Mutations at the interface of a nanobody designed against a Bacillus transcriptional regulator

The starting design was a 125-residue nanobody that sat with its CDR2 and CDR3 loops against a helix and a neighbouring loop of its target, a putative transcriptional regulator from the Bacillus cereus group. All structures and binding outcomes described here were computed, and none was measured.

Target sequence: MGFNIATIKEIVASENMEVIKSQFENRSAQIKDEMDGLQKQLRLLEASMKSMREDVVEMNYHVSIKEIPERNVASVRKIIPSYNREEDLWGILTQEIQMKNISIAHPSYSIAVFHDREYKENDVDIEIQLSILGKHENTKDVTFKNVESANVASITVNGSYEQMTAVNEAAAKWIETEGYELAGPMFNIYHVSPAMESDPNKWVTEVCYPVK

Starting nanobody: QVQLVESGGGSVQAGGSLRLSCAASGSISSINAFGWFRQAPGKEREGVAALSTRHDFTYYANSVKGRFTVSLDNAKNTVYLQMNSLKPEDTALYYCAAKKAYLGFLNREELYDYWGQGTQVTVSA

Predicted complex (target, then binder):
């Protein structure tokens, strides 16, 4: 059972079953704490192993040219204080979709467009889009529109969003080396995201750079 | 890791009221939304009402808007569904559910990670 000698002596000296019960409960709690600590170490090791694989893959990020098809979207575009406020835009959009019972298109495209030409610390221009069916009238916050097809340089990223600086650098270098020109703002396609998955290690994001 | 226990179901005449309770325990800090779902005999389970704790907004099915109210008591970790002006069509097994993902739809059962056993509501004409 892993009790120390001092604890064993207390148990032996006690004629009270409540003291014995308390000692077992304390040991159970200690074991649970150790299990939680081991789980944290395992998660950190798994993240480190994934980062090592991504570092190797980062030197060899696979950029592919593909066409993102024409689609009808519900869109929210706002100037927001910082990039981490993107989730507020998704909250607005999804509430509108639910309240109006708007049908989602298949294939489903969940997209964030970064309209600024460069990184900004504040007041960032972000547009989020969700592909939908049917015709709908615009609201105060939501625009319904057709988005034309685009040729993109695409990189699929597995895991947390911490990788994005390295991904953007790899994409920029590849685009220049292959002789392409940027043809519009970059955007992310979220294939597996916080909308359905709470574990960042399981997220799948396709980072797209329109090219010509 | 999260346990959900519903109570407060029962039988009531049309026009009456009931309040369902859902006591949540366990890893509550990981939860970003609570939802109420119902399944009438011979029908698919449907979202009734939900509350996002992260974005502080609610969802109501059109069939229950203005009649049902979802709320959360953080001190008791208990989610309530106040059901007023009940109709025979509200007869169903009502489930409480909890969602870990902090974004996404509130009315899609496939996005909910934890489920209660359900409590029966019967509304007689």
């Amino acid at each position: 059972m892993g009790f120390n000698i001092a604890t064993i002596k207390e148990i032996v000296a006690s004629e009270n079953m409540e003291v014995i019960k308390s000692q077992f409960e304390n040991r159970s709690a200690q074991i649970k704490d150790e299990m939680d600590g081991l789980q944290k170490q395992l998660r950190l090791l798994e993240a480190s192993m994934k980062s090592m694989r991504e570092d190797v893959v980062e030197m060899n990020y696979h950029v592919s040219i593909k066409e993102i098809p024409e689609r009808n979207v519900a869109s929210v575009r706002k100037i927001i204080p910082s990039y981490n406020r993107e989730e507020d835009l998704w909250g607005i959009l999804t509430q509108e979709i639910q309240m109006k019972n708007i049908s989602i298109a298949h294939p489903s495209y969940s997209i964030a467009v970064f309209h600024d030409r460069e990184y900004k610390e504040n007041d960032v221009d972000i547009e989020i889009q969700l592909s939908i069916l049917g015709k709908h009238e615009n609201t105060k916050d939501v625009t319904f529109k057709n988005v034309e097809s685009a040729n993109v340089a695409s990189i699929t990223v597995n895991g947390s969003y911490e990788q994005m600086t390295a991904v953007n650098e790899a994409a920029a270098k590849w685009i220049e080396t292959e002789g392409y020109e940027l043809a519009g703002p970059m955007f992310n396609i979220y294939h597996v995201s916080p909308a359905m998955e709470s574990d960042p290690n399981k997220w799948v994001t396709e980072v797209c750079y329109p090219v010509k | 890791q999260v346990q959900l226990v519903e109570s407060g179901g029962g039988s009531v005449q049309a026009g009456g009221s009931l309040r369902l309770s859902c006591a949540a325990s366990g890893s509550i800090s990981s939860i970003n939304a609570f939802g109420w779902f119902r399944q009438a005999p011979g029908k698919e389970r449907e979202g009734v009402a939900a509350l996002s704790t992260r974005h502080d907004f609610t969802y109501y099915a059109n069939s229950v808007k203005g009649r049902f109210t979802v709320s959360l008591d953080n001190a008791k970790n208990t989610v309530y569904l106040q059901m007023n002006s009940l109709k025979p069509e509200d007869t169903a097994l009502y489930y409480c559910a909890a969602k870990k993902a902090y974004l996404g739809f509130l009315n899609r059962e496939e996005l909910y990670d934890y489920w209660g056993q359900g409590t029966q509501v019967t509304v007689s004409a």

Residues are numbered sequentially along each chain, without an antibody scheme. In CDR2, Arg54 formed a salt bridge with target Glu87, Phe57 lay against target Gly91 and Gln95, and Tyr59 met target Gln98. In CDR3, Leu103 reached between the target's helix and loop, while Phe105, Leu106 and Asn107 gathered around target Gln98. Binder Ala101, Tyr102 and Leu111 covered the target loop at Pro194 and Met196. Each round was compared with the template, meaning the best design so far.

Round 1 combined F57R and L103W, and computationally this binder compared favorably with the starting design. Arg57 kept the contact with target Gly91 and hydrogen-bonded to target Gln95. Trp103 met the same target residues as the leucine (Glu87, Trp90, Pro194 and Ala195), although the backbone hydrogen bond to Pro194 passed to binder Tyr102. That tyrosine left target Glu87 and gained target Trp203, binder Phe105 lost target Ile104, and binder Arg108 gained a salt bridge with target Asp33. A polar partner for the glutamine and a broader ring between helix and loop could each have helped, but their effects were not separated. The double mutant became the template.

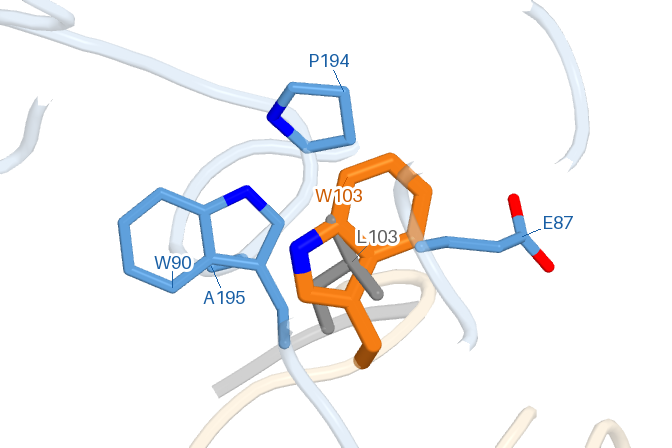
L103W, with the old binder laid onto the new pose, showing the old side chain in gray, the new one in orange and target Glu87, Trp90, Pro194 and Ala195 in blue. Each close-up shows one of several predicted models, with close polar atoms joined by dashes; some don't hold up in repeat predictions, and the text doesn't count them.

When the binder took on R57I and K100R in round 2, the predicted result was a large loss of binding. Ile57 still touched target Gly91 and Gln95, but its side chain could not form the hydrogen bond. Binder residue 100 only grazed target Ser198, whether lysine or arginine, which made position 57 the likelier cause.

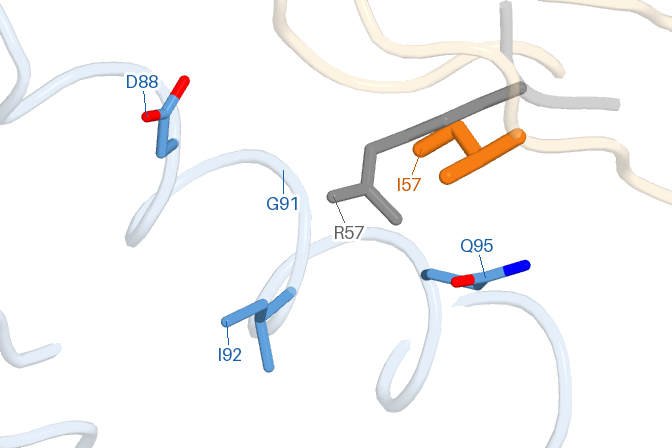
R57I beside target Asp88, Gly91, Ile92 and Gln95.

With R54K in round 3, predicted binding went down steeply. Arg54 had rested against target Glu87 and formed a salt bridge with it, whereas the lysine variant could not be placed reliably on the target. Since the charge was retained, the site may have depended on arginine's reach and flat guanidinium group, which can engage both oxygens of a carboxylate.

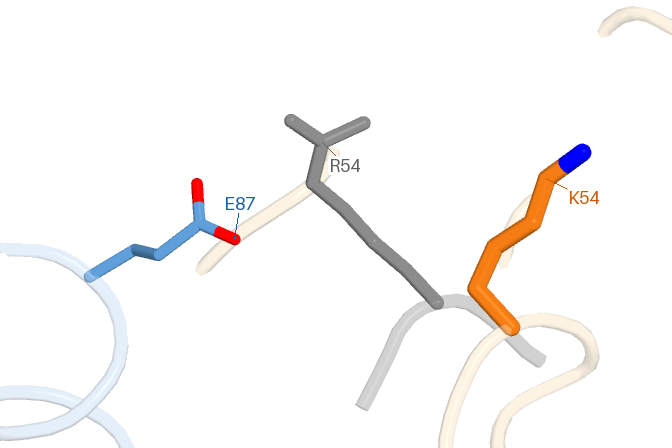
R54K beside target Glu87.

In round 4, L106F greatly weakened modelled binding. Leu106 had hydrogen-bonded to target Gln98 through its backbone, which phenylalanine could in principle also do. The variant gave no dependable complex, and the contacts did not explain the loss.

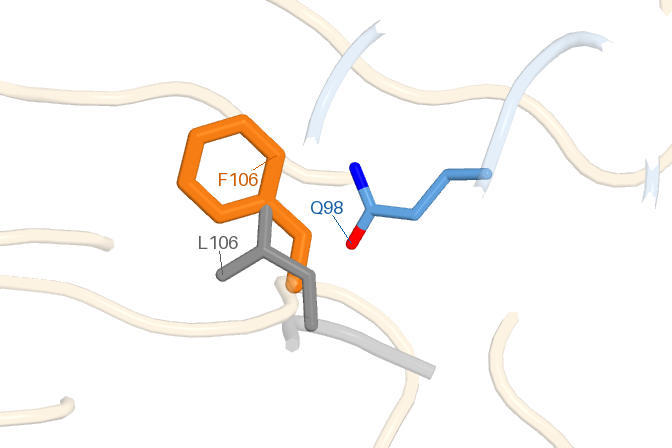
L106F beside target Gln98.

Introduced together in round 5, Y59N and K100Q gave a predicted affinity that was severely compromised. The first removed an aromatic ring from target Gln98, and the second removed a positive charge at the edge of the interface, near target Ser198. Asparagine may have been too short to replace the ring, but the variant's placement was uncertain and neither mutation was tested alone.

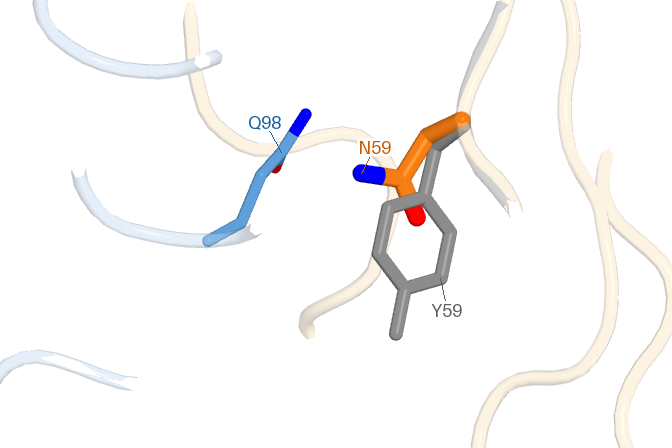
Y59N beside target Gln98, with the variant laid onto the earlier design's pose.

Computationally, the binder carrying E109Y in round 6 bound comparably to the template, and the mutation was not kept. Neither side chain made a lasting contact with the target. Binder Arg108 lost its salt bridge with target Asp33, while binder Glu110 no longer lay near that like charge, so an attraction and a repulsion may have disappeared together.

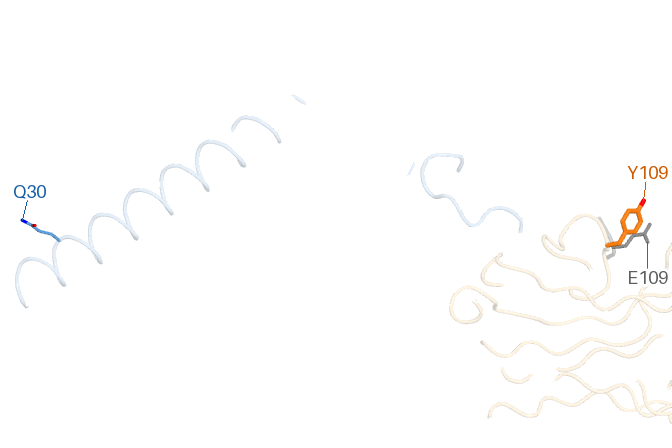
E109Y shown with target Gln30.

When the binder took on R108W and E110I in round 7, the computed result was a major loss of binding. In the template, Arg108 formed salt bridges with target Asp33 and Asp36, and Glu110 lay close to the same acids. The variant had no well-defined position on the target. Two hydrophobic side chains probably suited this charged patch poorly, even with the repulsion removed.

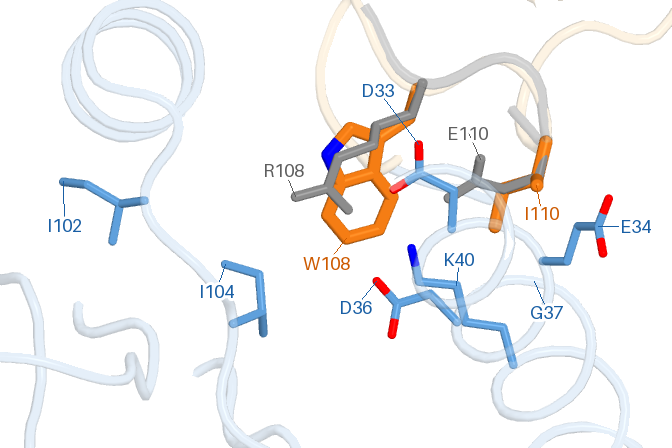
R108W and E110I near target Asp33, Glu34, Asp36 and Lys40, with the variant laid onto the earlier design's pose.

With F105W in round 8, expected binding fell sharply. Phe105 had nestled against target Thr94, Ile97 and Gln98, and no reliable complex emerged with tryptophan. The larger indole may not have fitted a surface that accommodated a plain phenyl ring.

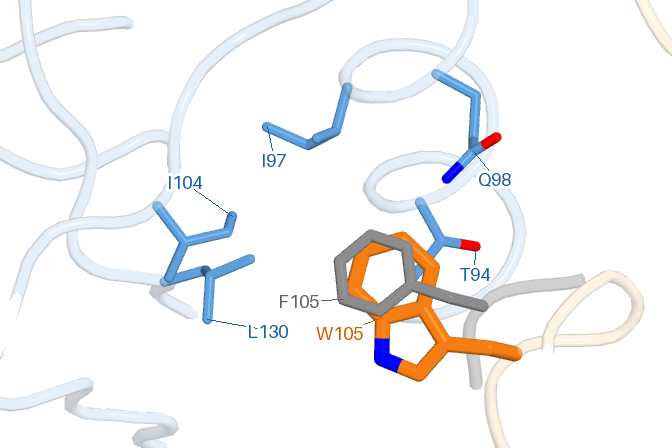
F105W among target Thr94, Ile97, Gln98, Ile104 and Leu130.

In round 9, Y59V weakened predicted binding. Where the tyrosine had lain against target Gln98, valine touched target Gln95 instead, and the salt bridge between binder Arg108 and target Asp33 was also lost. A short, branched side chain apparently could not supply the reach and flat surface of the ring.

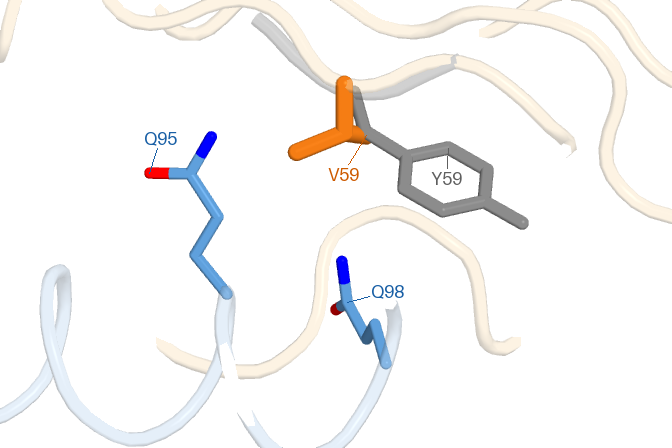
Y59V beside target Gln95 and Gln98, with the old binder laid onto the new pose.

Introduced in round 10, R57E and F105G left the modelled affinity much reduced, with no dependable placement. Glycine removed the ring that had covered target Thr94, Ile97 and Gln98, while glutamate reversed the charge of the residue that had hydrogen-bonded to target Gln95. Either could have loosened the hold on the helix.

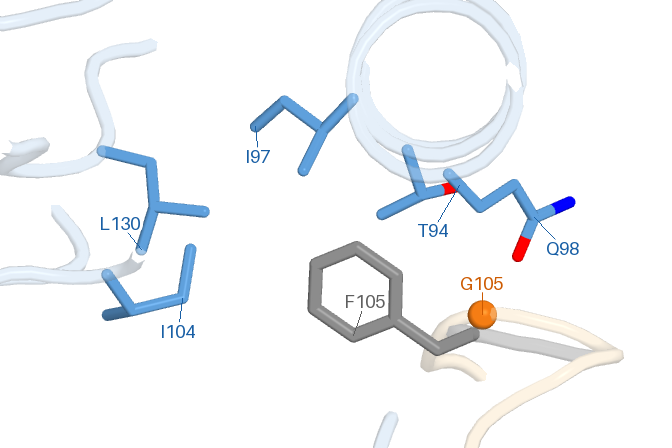
F105G among target Thr94, Ile97, Gln98, Ile104 and Leu130, with the variant laid onto the earlier design's pose.

Computationally, the binder carrying W103G in round 11 bound far less favorably than the template. Trp103 had spanned target Glu87 and Trp90 in the helix and Pro194 and Ala195 in the loop, and without it the complex was poorly defined. Glycine presumably left this space empty and made CDR3 more flexible.

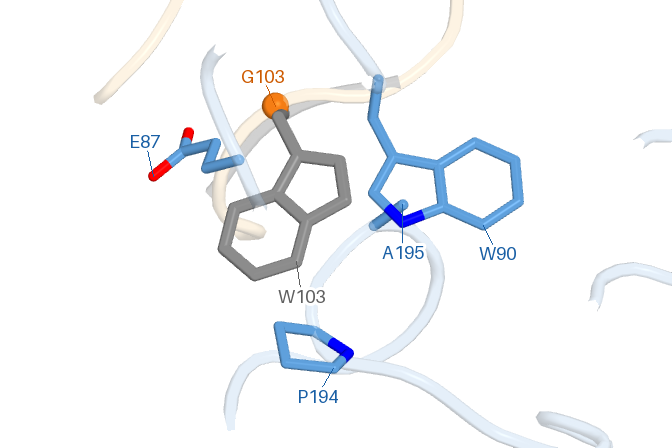
W103G among target Glu87, Trp90, Pro194 and Ala195.

When the binder took on A101P in round 12, the predicted result was an improvement in binding. Proline rested on target Met196 just as alanine had, but binder Trp103 now also reached target Glu86, Tyr161 and Tyr190. Because proline restricts the backbone, it may have shaped CDR3 so that the tryptophan was more fully seated. Binder Arg108 and Glu110 again lost their interactions with target Asp33, suggesting that the salt bridge there was dispensable. This variant, which retained F57R and L103W, became the template.

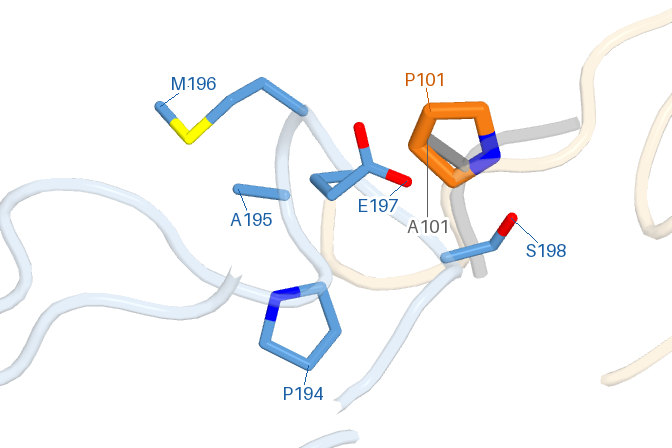
A101P beside target Pro194, Ala195, Met196, Glu197 and Ser198.

With R57E and F105Y in round 13, computed binding dropped steeply, and the binder's position became uncertain. In the new template, Arg57 lay along target Gly91 and Ile92, and Phe105 met target Thr94, Ile97, Gln98 and Leu130. Glutamate may have been repelled by nearby target Asp88, and the tyrosine hydroxyl may have been costly to bury, but the two effects could not be told apart.

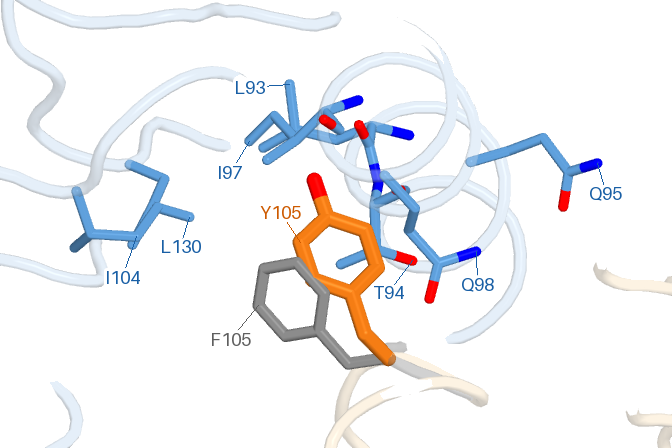
F105Y among target Thr94, Ile97, Gln98, Ile104 and Leu130, with the variant laid onto the earlier design's pose.

In round 14, Y102G greatly weakened predicted binding. Tyr102 had both pressed against target Pro194 and made a backbone hydrogen bond with it, and the variant gave no trustworthy complex. Glycine retains the backbone groups for that bond, so the loss more likely reflected the missing ring or a looser loop.

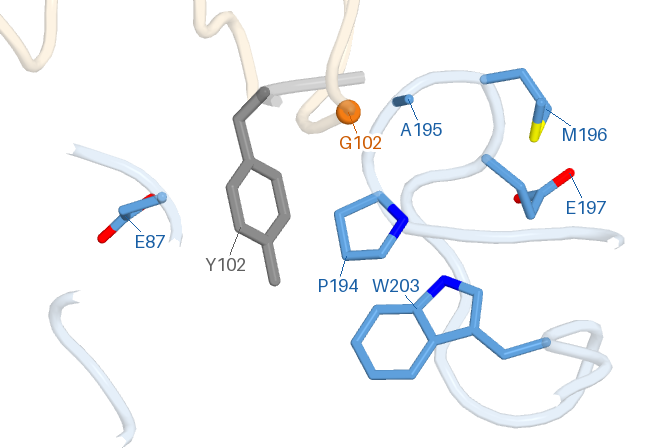
Y102G near target Glu87, Pro194, Met196 and Trp203, with the variant laid onto the earlier design's pose.

Introduced alone in round 15, R57T gave a much poorer predicted affinity and no reliable placement. Arg57 in this template contacted target Gly91 and Ile92 without its earlier hydrogen bond to target Gln95, so that bond could not fully account for its value. Length and a positive charge near target Asp88 offered a more consistent explanation, since neither threonine nor the phenylalanine, isoleucine or glutamate seen there provided both.

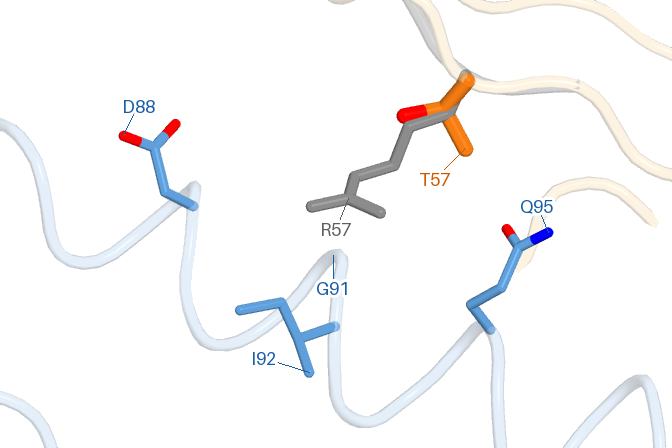
R57T beside target Asp88, Gly91, Ile92 and Gln95, with the variant laid onto the earlier design's pose.

Computationally, the binder carrying R57T and L106Y in round 16 compared very unfavorably with the template. Its position was too uncertain to show whether Tyr106 kept the leucine's backbone hydrogen bond to target Gln98. The tyrosine did not make up for R57T, and its own effect remained unknown.

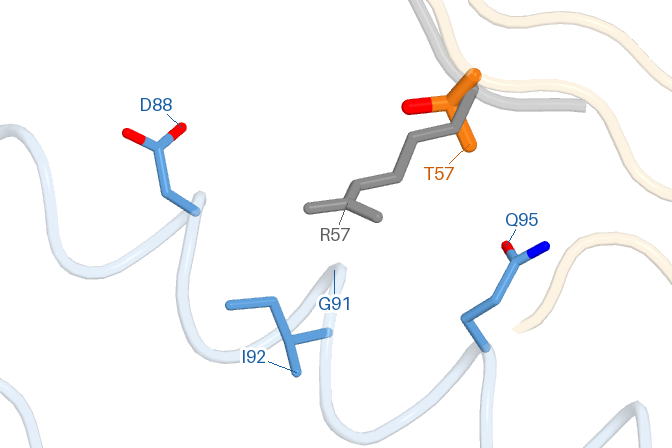
R57T in the double mutant, laid onto the earlier design's pose, beside target Asp88, Gly91, Ile92 and Gln95.

The best design overall came from round 12 and carried F57R, A101P and L103W. It was predicted to bind far better than the starting nanobody, and its interface was modelled with confidence.

Final nanobody: QVQLVESGGGSVQAGGSLRLSCAASGSISSINAFGWFRQAPGKEREGVAALSTRHDRTYYANSVKGRFTVSLDNAKNTVYLQMNSLKPEDTALYYCAAKKPYWGFLNREELYDYWGQGTQVTVSA

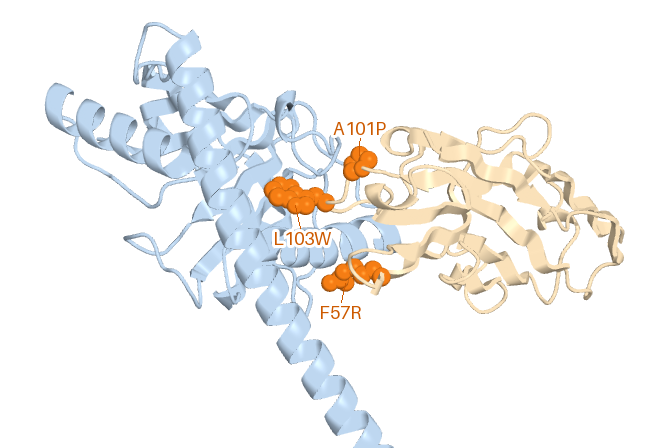
The whole final complex, with the target in pale blue, the binder in pale orange and the side chains from F57R, A101P and L103W as orange spheres.

The predictions favored a binder that held the target's helix and neighbouring loop at once. At the centre, they favored tryptophan at binder position 103, set among target Trp90, Tyr161, Tyr190 and Pro194. Beside it, they favored a rigid proline at 101 against target Met196 and a tyrosine at 102 against target Pro194. Along the helix, the preferred binder residues were arginine at 54 for target Glu87, arginine at 57 over target Gly91 and Ile92, tyrosine at 59 on target Gln98, and phenylalanine at 105 against target Thr94, Ile97 and Leu130, with leucine retained at 106.

The predictions disfavored glycine in place of the CDR3 aromatics, short side chains at binder positions 57 and 59, and a hydrophobic pair at 108 and 110. Even the seemingly conservative R54K, F105W and L106F brought large predicted losses, which suggested that this surface called for particular side-chain shapes as well as suitable charge and hydrophobicity.